# Editing a nanobody against a Gracilibacillus SLAP domain-containing protein

Target, a SLAP domain-containing protein from Gracilibacillus: MQRLLLEDKWKKTISNQDLDIIEKVFNQTKTAEENEQIRIVPIRFAVNHRKDLLCITLIHNYAETNVDLTKVEINIRKNDEILASHLFEENRLQLDAKTSMPWTFIFPEDVIGKHDISGELSIDINYWKND

Starting nanobody (numbered sequentially, not by an antibody scheme): QVQLVESGGGLVQPGGSLRLSCAASGFISIFLSSGWYRQAPGKQRELVARFNLLGSINYADSVKGRFTISGDNAKNTVYLQMNSLKPEDTAVYYCNANVFKDPGGSSGKDYWGQGTQVTVSS

Backbone model:
């Protein structure tokens, strides 16, 4: 059975309304599609004053084994076109079997460049190492 | 190195208005998880209005319909428009932000301003 796990820092910083949203997204997406092992579900895209793109997501590991996402390449798309790709190296990004976890990816402004990021965006995983 | 600076407090008559500003330096986005709290003498600090991380806004019941939180992302500033002020709104108002600093991280750190006094009195 898929489990939702929030790191302690998330628990300390989010509101009850935020938790309700996360739980709703979890319940809507906790079932894998055929042969799907890893899924990144966007919850919110936002931009800061430095023009970094913040991608607040829910990551699912649907597999029966742990996954190591400490080195993962993530794409941002608009109209099915890749606007940006970035390699993230985060030692804490590891998910136990059948576990989902909220995670914020931050794309620096220089990676986004001058692309128009208004409108509907999507996020997907391009590559990760599975050792 | 995140600093929050409040301004706009002061003395106002009942029924009056004030606009508070909280300008931030050195952090990613004040709009994502920031807001206003207040503390009257002898009372605990309480939420007034807050942008939540995932896009909703919370208001204390006592200020709903009278206060409006807003922001200007270009200036990295959050505002509190306070209308129809009452003597019970008298308090020190504090800006708070939870700042997501690390790439890929799920962690934030709480930062507080030093406060601005609002006094509602005839």
């Amino acid at each position: 059975m898929q489990r939702l796990l929030l790191e302690d820092k998330w628990k300390k910083t989010i509101s009850n309304q935020d938790l309700d949203i996360i739980e709703k997204v979890f319940n809507q997406t906790k079932t894998a599609e055929e042969n799907e092992q890893i899924r990144i579900v966007p919850i919110r895209f936002a931009v800061n004053h430095r023009k970094d793109l913040l991608c607040i997501t829910l990551i699912h590991n649907y597999a029966e084994t742990n996954v190591d996402l400490t080195k993962v390449e993530i794409n941002i798309r608009k109209n099915d076109e890749i606007l940006a790709s970035h390699l993230f190296e985060e030692n804490r990004l590891q998910l136990d079997a059948k576990t989902s976890m909220p995670w914020t990816f931050i794309f620096p402004e220089d990676v986004i460049g001058k692309h128009d990021i208004s409108g509907e965006l999507s996020i997907d995983i391009n590559y990760w190492k599975n050792d | 190195q995140v600093q929050l600076v409040e301004s706009g407090g002061g003395l106002v008559q009942p029924g009056g208005s004030l606009r508070l500003s909280c300008a931030a330096s050195g952090f990613i986005s004040i709009f994502l998880s920031s807001g206003w709290y207040r503390q009257a003498p002898g009372k605990q600090r309480e939420l007034v209005a807050r942008f939540n991380l995932l896009g909703s806004i919370n208001y204390a019941d006592s200020v709903k319909g009278r206060f409006t939180i807003s922001g200007d992302n270009a200036k990295n500033t959050v505002y509190l428009q306070m209308n129809s002020l009452k003597p019970e709104d008298t308090a020190v108002y504090y800006c708070n932000a939870n700042v997501f600093k690390d790439p890929g991280g799920s962690s934030g750190k709480d930062y507080w301003g030093q406060g601005t006094q609002v006094t509602v009195s005839s």

All structures and effects described here were computed, and none was measured experimentally.

## 1. L53G and S107D

The binder's Leu53, in CDR2, lay against target Trp10 and Ile56 and made backbone hydrogen bonds to Asp18 and Arg44. Ser107, in CDR3, grazed target Lys9.

Predicted binding was far weaker, with no reliable binding mode. Glycine removes a hydrophobic side chain and loosens the backbone, a plausible cause, though S107D may have contributed.

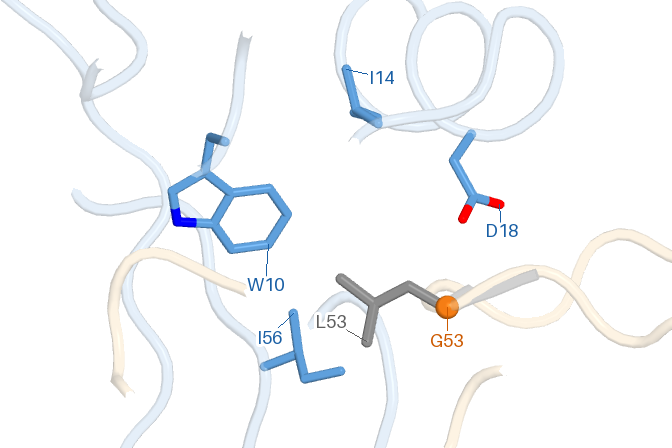
L53G near target Trp10, Ile14, Asp18 and Ile56, with the old side chain gray, the new one orange and target residues blue. Throughout, dashed lines are the polar contacts of just the one model drawn; only those that persist from model to model count as bonds in the text.

## 2. S29Q and F100T

Ser29, in CDR1, rested against target Asn48, while Phe100, in CDR3, only brushed target Ile106.

This mutant outperformed the start in silico and became the baseline. Gln29 made a backbone hydrogen bond to Asn48 and reached Ile106, while Thr100 had no lasting contact. Binder Ile30 also met Ile106, and binder Asp102 gained a salt bridge with target Arg92. Glutamine's reach may have helped, but the edits were not separated.

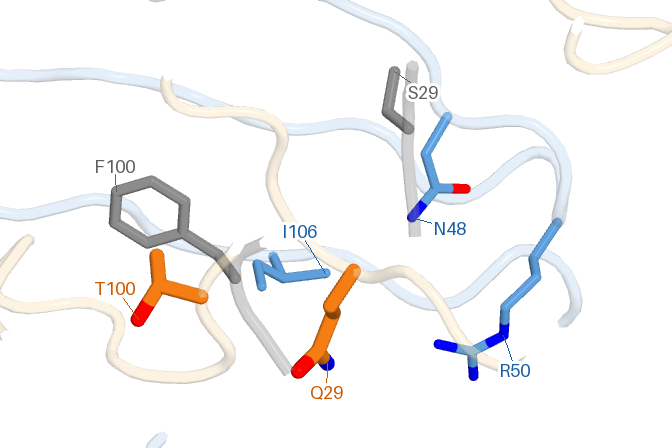
S29Q and F100T near target Asn48, Arg50 and Ile106, with the old binder laid onto the new pose.

## 3. G55S, S56A, G104R and G105N

In CDR2, Gly55 skimmed target Arg44, and Ser56 skimmed Gln17 and Asp18. In CDR3, Gly104 and Gly105 made backbone hydrogen bonds to target Trp10 and Thr13, respectively.

The set was expected to hurt badly and gave no dependable pose. Arg104 may have been repelled by target Lys9 and Arg92, but no single edit can be blamed.

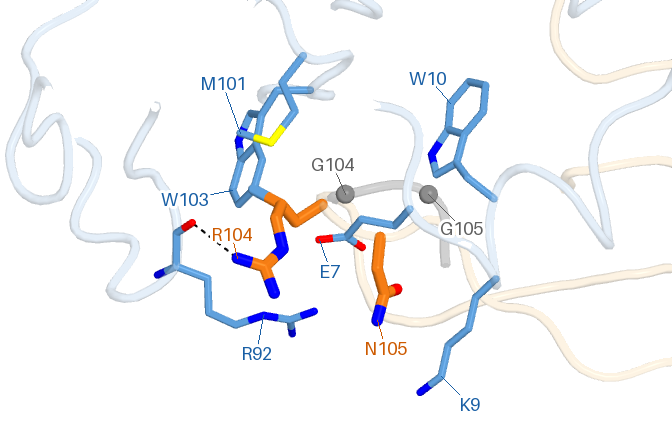
G104R and G105N near target Glu7, Lys9, Trp10, Arg92, Met101 and Trp103.

## 4. N52P and G108E

Asn52, in CDR2, sat against target Ser15, and Gly108, in CDR3, was at the fringe of target Thr13.

Predicted binding fell sharply, leaving the placement uncertain. Proline restricts the backbone and could have distorted the neighboring binder Leu53 and Leu54.

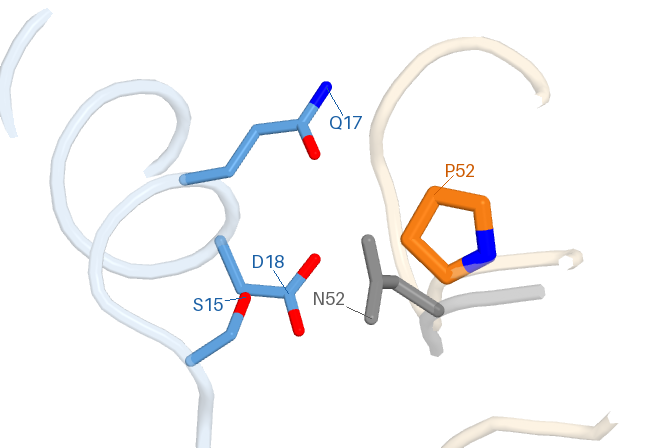
N52P near target Ser15, Gln17 and Asp18.

## 5. F27L and G108D

Phe27, in CDR1, leaned on target Arg50, while Gly108 hardly met Thr13.

The mutant underperformed the baseline in silico. Asp108 formed a salt bridge with target Lys9, and a few other contacts appeared. However, Leu27 held no steady contact, and binder Gln29 and Pro103 lost their packing against target Ile106 and Trp103. An aromatic face suits arginine's flat, charged end, so losing it may have outweighed the salt bridge.

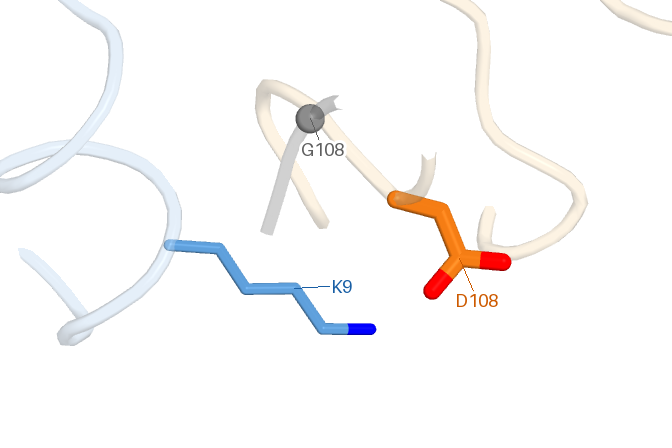
G108D beside target Lys9.

## 6. I30R, N52S, P103S and S106P

Ile30, in CDR1, nestled against target Leu54, Thr104 and Ile106, and Asn52 touched Ser15. In CDR3, Pro103 lay on target Trp103 and paired backbones with Thr104, while Ser106 touched Lys9.

Predicted binding was much weaker, and the pose shifted. Arg30 made a backbone hydrogen bond to target Arg44, Ser52 and Ser103 bonded to Asp18 and Glu90, and Pro106 met Trp10 and Thr13. Binder Phe27 and Gln29 lost their packing. The new polar bonds apparently did not repay the lost hydrophobic fit.

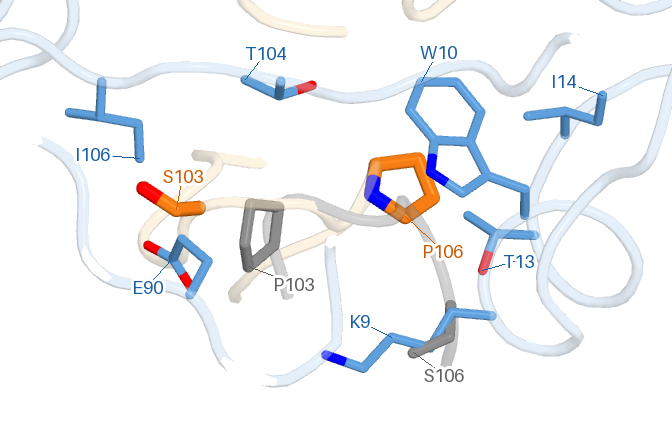
P103S and S106P near target Lys9, Trp10, Thr13, Ile14, Glu90, Thr104 and Ile106.

## 7. L53G and G105R

Leu53 contacted target Trp10, Asp18, Arg44 and Ile56, and Gly105's backbone bonded to Thr13.

This pair was expected to hurt severely, and no credible complex emerged. L53G had now fared poorly with different partners, which suggests the leucine mattered without proving it.

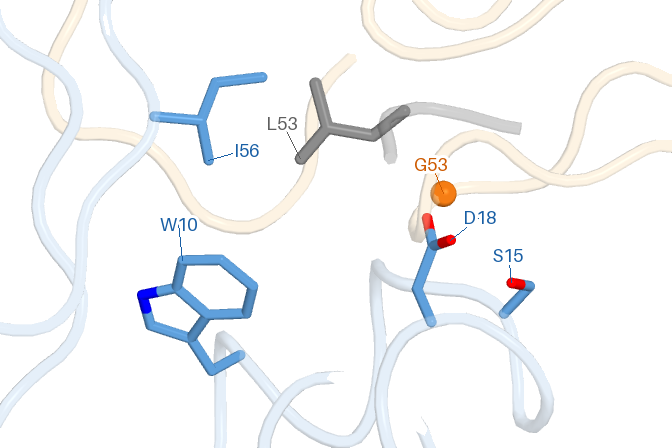
L53G near target Trp10, Ser15, Asp18 and Ile56, with the mutant laid onto the earlier pose.

## 8. S56Y and P103Y

Ser56 lightly touched target Gln17 and Asp18, while Pro103 held target Trp103 and Thr104.

The mutant fell far short in silico, without a well-defined pose. Either ring might have crowded the interface, and losing proline may have relaxed the turn that allowed backbone pairing.

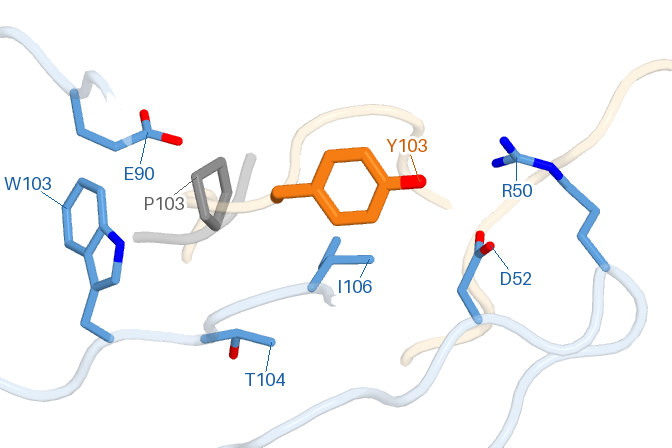
P103Y near target Arg50, Asp52, Glu90, Trp103, Thr104 and Ile106, with the mutant laid onto the earlier pose.

## 9. I30L, L54F, I57L and P103Y

Binder Leu54, in CDR2, sat among target Asp18, Ile21, Ile22, Ile43 and Ile56, with a backbone hydrogen bond to Asp18. Ile30 and Pro103 lay on the target strand spanning Trp103 to Ile106, and Ile57 had no regular contact.

Predicted binding was far weaker, with no trustworthy pose. Phenylalanine may not fit the isoleucine-lined pocket, though the accompanying edits cloud that reading.

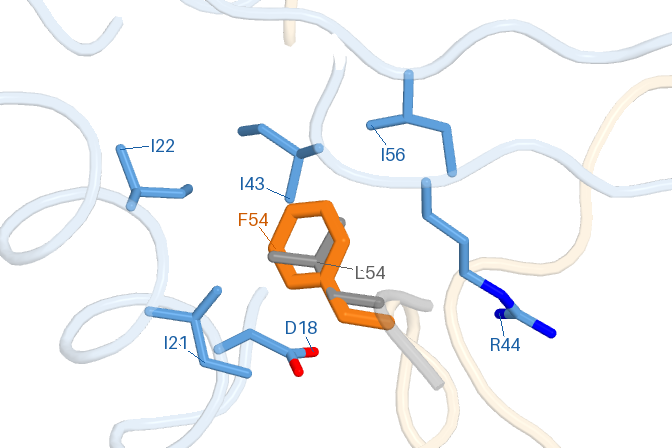
L54F near target Asp18, Ile21, Ile22, Ile43, Arg44 and Ile56.

## 10. I28L, N52L, L54I and P103V

Ile28, in CDR1, brushed target Asn48, His49 and Arg50. Asn52 touched Ser15, binder Leu54 filled the isoleucine pocket, and Pro103 met target Trp103 and Thr104.

These edits were expected to hurt greatly, and the binder found no settled position. Isoleucine branches closer to the backbone than leucine, so shape could have mattered at 54 even with size unchanged.

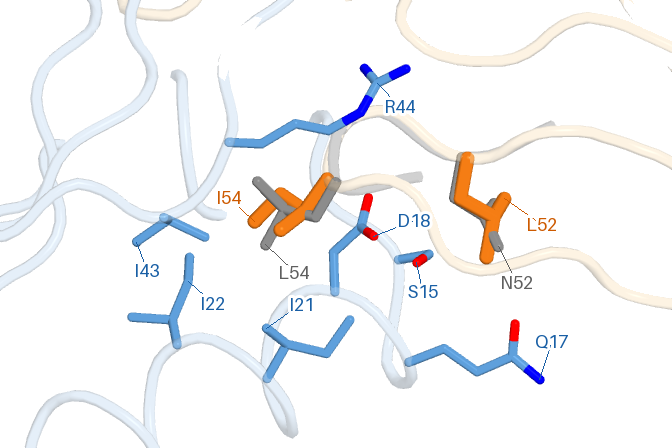
L54I and N52L near target Ser15, Gln17, Asp18, Ile21, Ile22, Ile43 and Arg44.

## 11. L54V and P103L

Binder Leu54 occupied its pocket beside target Asp18, and Pro103 rested on target Trp103.

Again the mutant underperformed heavily in silico and lacked a reliable pose. Valine may underfill the pocket, but every edit at 54 came with one at 103, so their effects remained entangled.

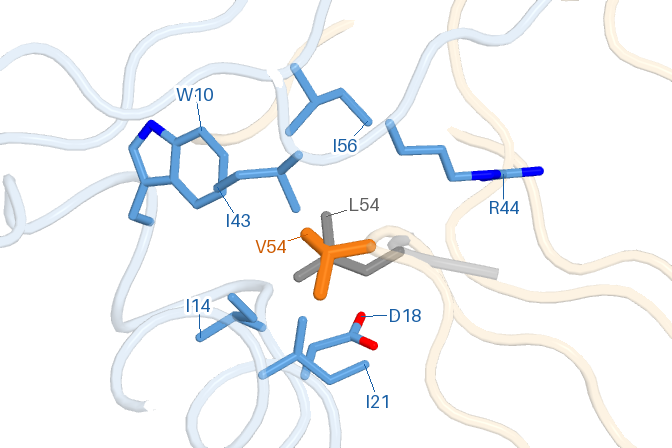
L54V near target Trp10, Ile14, Asp18, Ile21, Ile43, Arg44 and Ile56.

## 12. N52Y, D102V, G104Y and S106F

Asn52 touched target Ser15, and Asp102, in CDR3, was salt-bridged to Arg92. Gly104's backbone bonded to Trp10, and Ser106 lay against Lys9.

Predicted binding was stronger, making this mutant the new baseline. Tyr104 settled among target Leu5, Trp10, Arg92, Met101 and Trp103 and hydrogen-bonded to Glu7 and Arg92. Phe106 contacted target Trp10, Ile14, Ile22 and Pro102, with a backbone bond to Thr13. Tyr52 covered Ile14 and Ser15.

Binder Ser56 gained hydrogen bonds to Ser15 and Asp18, and Gly105 paired backbones with target Pro102. The salt bridge and Leu53's bond to Asp18 disappeared. The rings probably buried enough hydrophobic surface to compensate, though no edit can be credited alone.

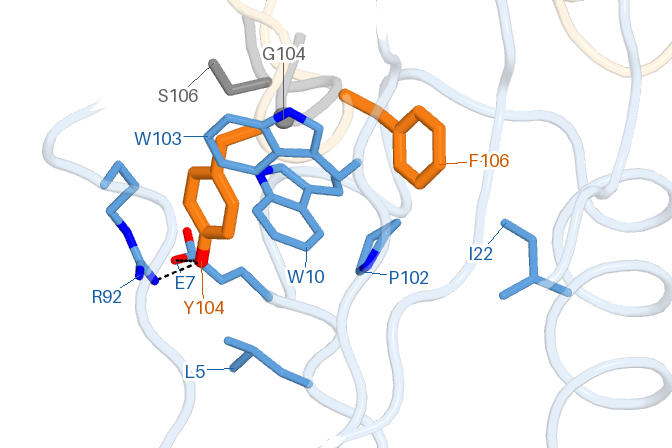
G104Y and S106F near target Leu5, Glu7, Trp10, Ile22, Arg92, Pro102 and Trp103.

## 13. F27W, Y52W, L53I and G55H

Phe27 lay on target Arg50, and Tyr52 on Ile14 and Ser15. Leu53 contacted Arg44 and Ile56, while Gly55 grazed Asp18 and Arg44.

The combination was expected to hurt substantially and yielded no convincing pose. Added bulk and altered branching may have crowded CDR2.

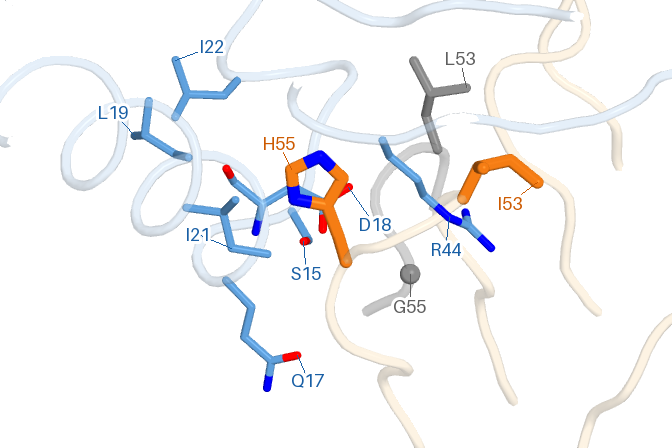
L53I and G55H near target Ser15, Gln17, Asp18, Leu19, Ile21, Ile22 and Arg44, with the mutant laid onto the earlier pose.

## 14. I30P and Y52H

Ile30 touched target Leu54, Thr104 and Ile106, and Tyr52 covered Ile14 and Ser15.

Predicted binding dropped steeply, and the pose was unresolved. Proline could have bent CDR1 away from its hydrophobic patch, while histidine offers less nonpolar surface than tyrosine.

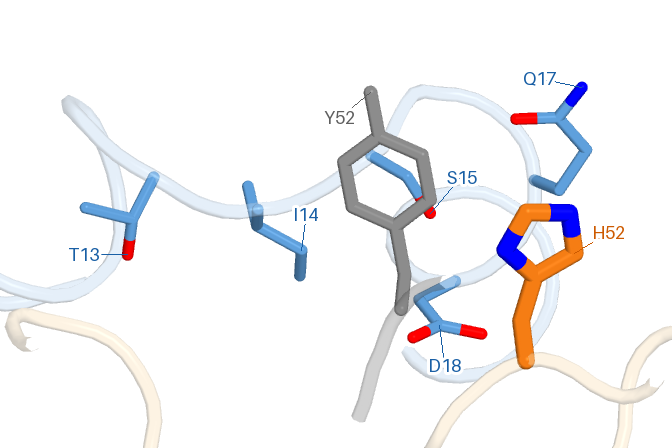
Y52H near target Thr13, Ile14, Ser15, Gln17 and Asp18.

## 15. F27Q, S56R, P103H and S107G

Phe27 contacted target Arg50, Ser56 bonded to Ser15 and Asp18, Pro103 held target Trp103 and Thr104, and Ser107 bonded to Trp10.

In silico, this mutant trailed the baseline by a wide margin. Arg56 gained a salt bridge with target Asp20, and His103 bonded to Glu90. Gln27 and Gly107 made little contact, while binder Tyr52 lost Ile14 and Tyr104 lost Leu5 and Glu7. The new polar pairs seemingly could not replace the old fit.

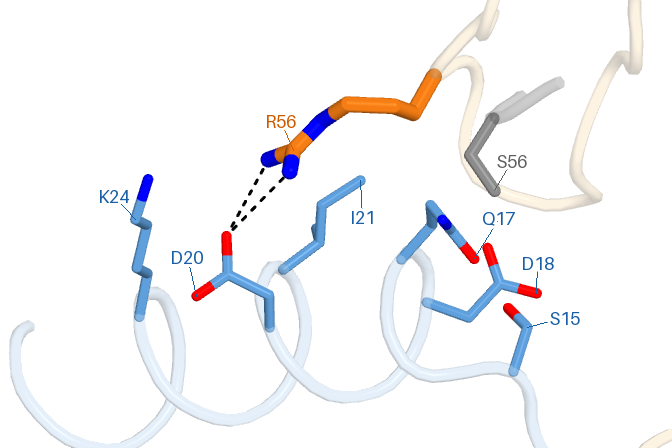
S56R near target Ser15, Gln17, Asp18, Asp20, Ile21 and Lys24.

## 16. Q29S, P103T, G105R and S107A

Gln29 contacted target Asn48 and Ile106. Pro103 and Gly105 paired backbones with target Thr104 and Pro102, and Ser107 bonded to Trp10.

Predicted binding was much weaker. Ser29 kept only glancing contacts, Thr103 met target Ile106, and Ala107 met Lys9. Arg105 formed a salt bridge with target Glu7 but sat close to the positive Lys9 and Arg92. Binder Tyr104 lost Leu5, Glu7 and Trp10, suggesting that CDR3 had been unseated.

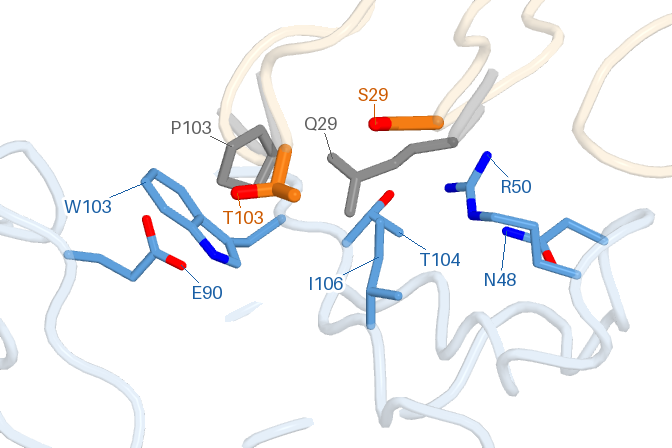
P103T and Q29S near target Asn48, Arg50, Glu90, Trp103, Thr104 and Ile106.

## What this target wants

Mutant 12 was the best overall, with predicted binding far stronger than the start and a confidently modelled interface. It carried S29Q, F100T, N52Y, D102V, G104Y and S106F.

Final sequence: QVQLVESGGGLVQPGGSLRLSCAASGFIQIFLSSGWYRQAPGKQRELVARFYLLGSINYADSVKGRFTISGDNAKNTVYLQMNSLKPEDTAVYYCNANVTKVPYGFSGKDYWGQGTQVTVSS

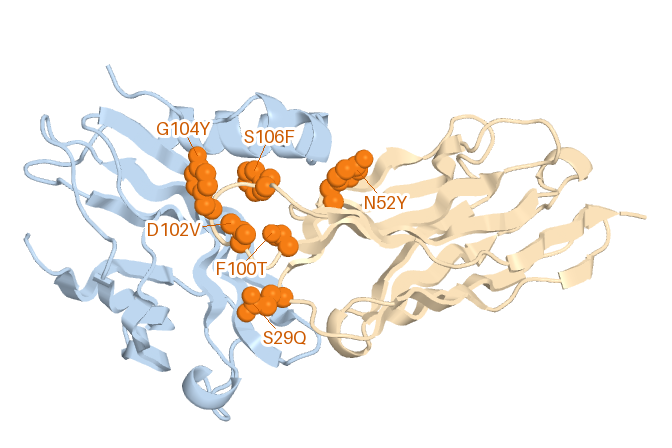
The final complex, with the target pale blue, the binder pale orange and side chains differing from the start as orange spheres.

Because edits always came in groups, each preference is an inference. In CDR3, the predictions favored aromatic Tyr104 and Phe106 around target Trp10. They also favored keeping Pro103 and Gly105, whose backbones paired with the target strand, and Ser107 as a hydrogen-bond partner for Trp10.

In CDR2, they favored tyrosine at 52, leucines at 53 and 54 against the target's isoleucines, and a small polar Ser56 beside target Ser15 and Asp18. In CDR1, they favored Phe27 against target Arg50, with Gln29 and hydrophobic Ile30 reaching target Ile106.

The predictions argued against replacing binder Pro103 or either leucine, putting proline at 30 or 52, placing arginine near target Lys9 and Arg92, and trading a snug hydrophobic fit for a salt bridge.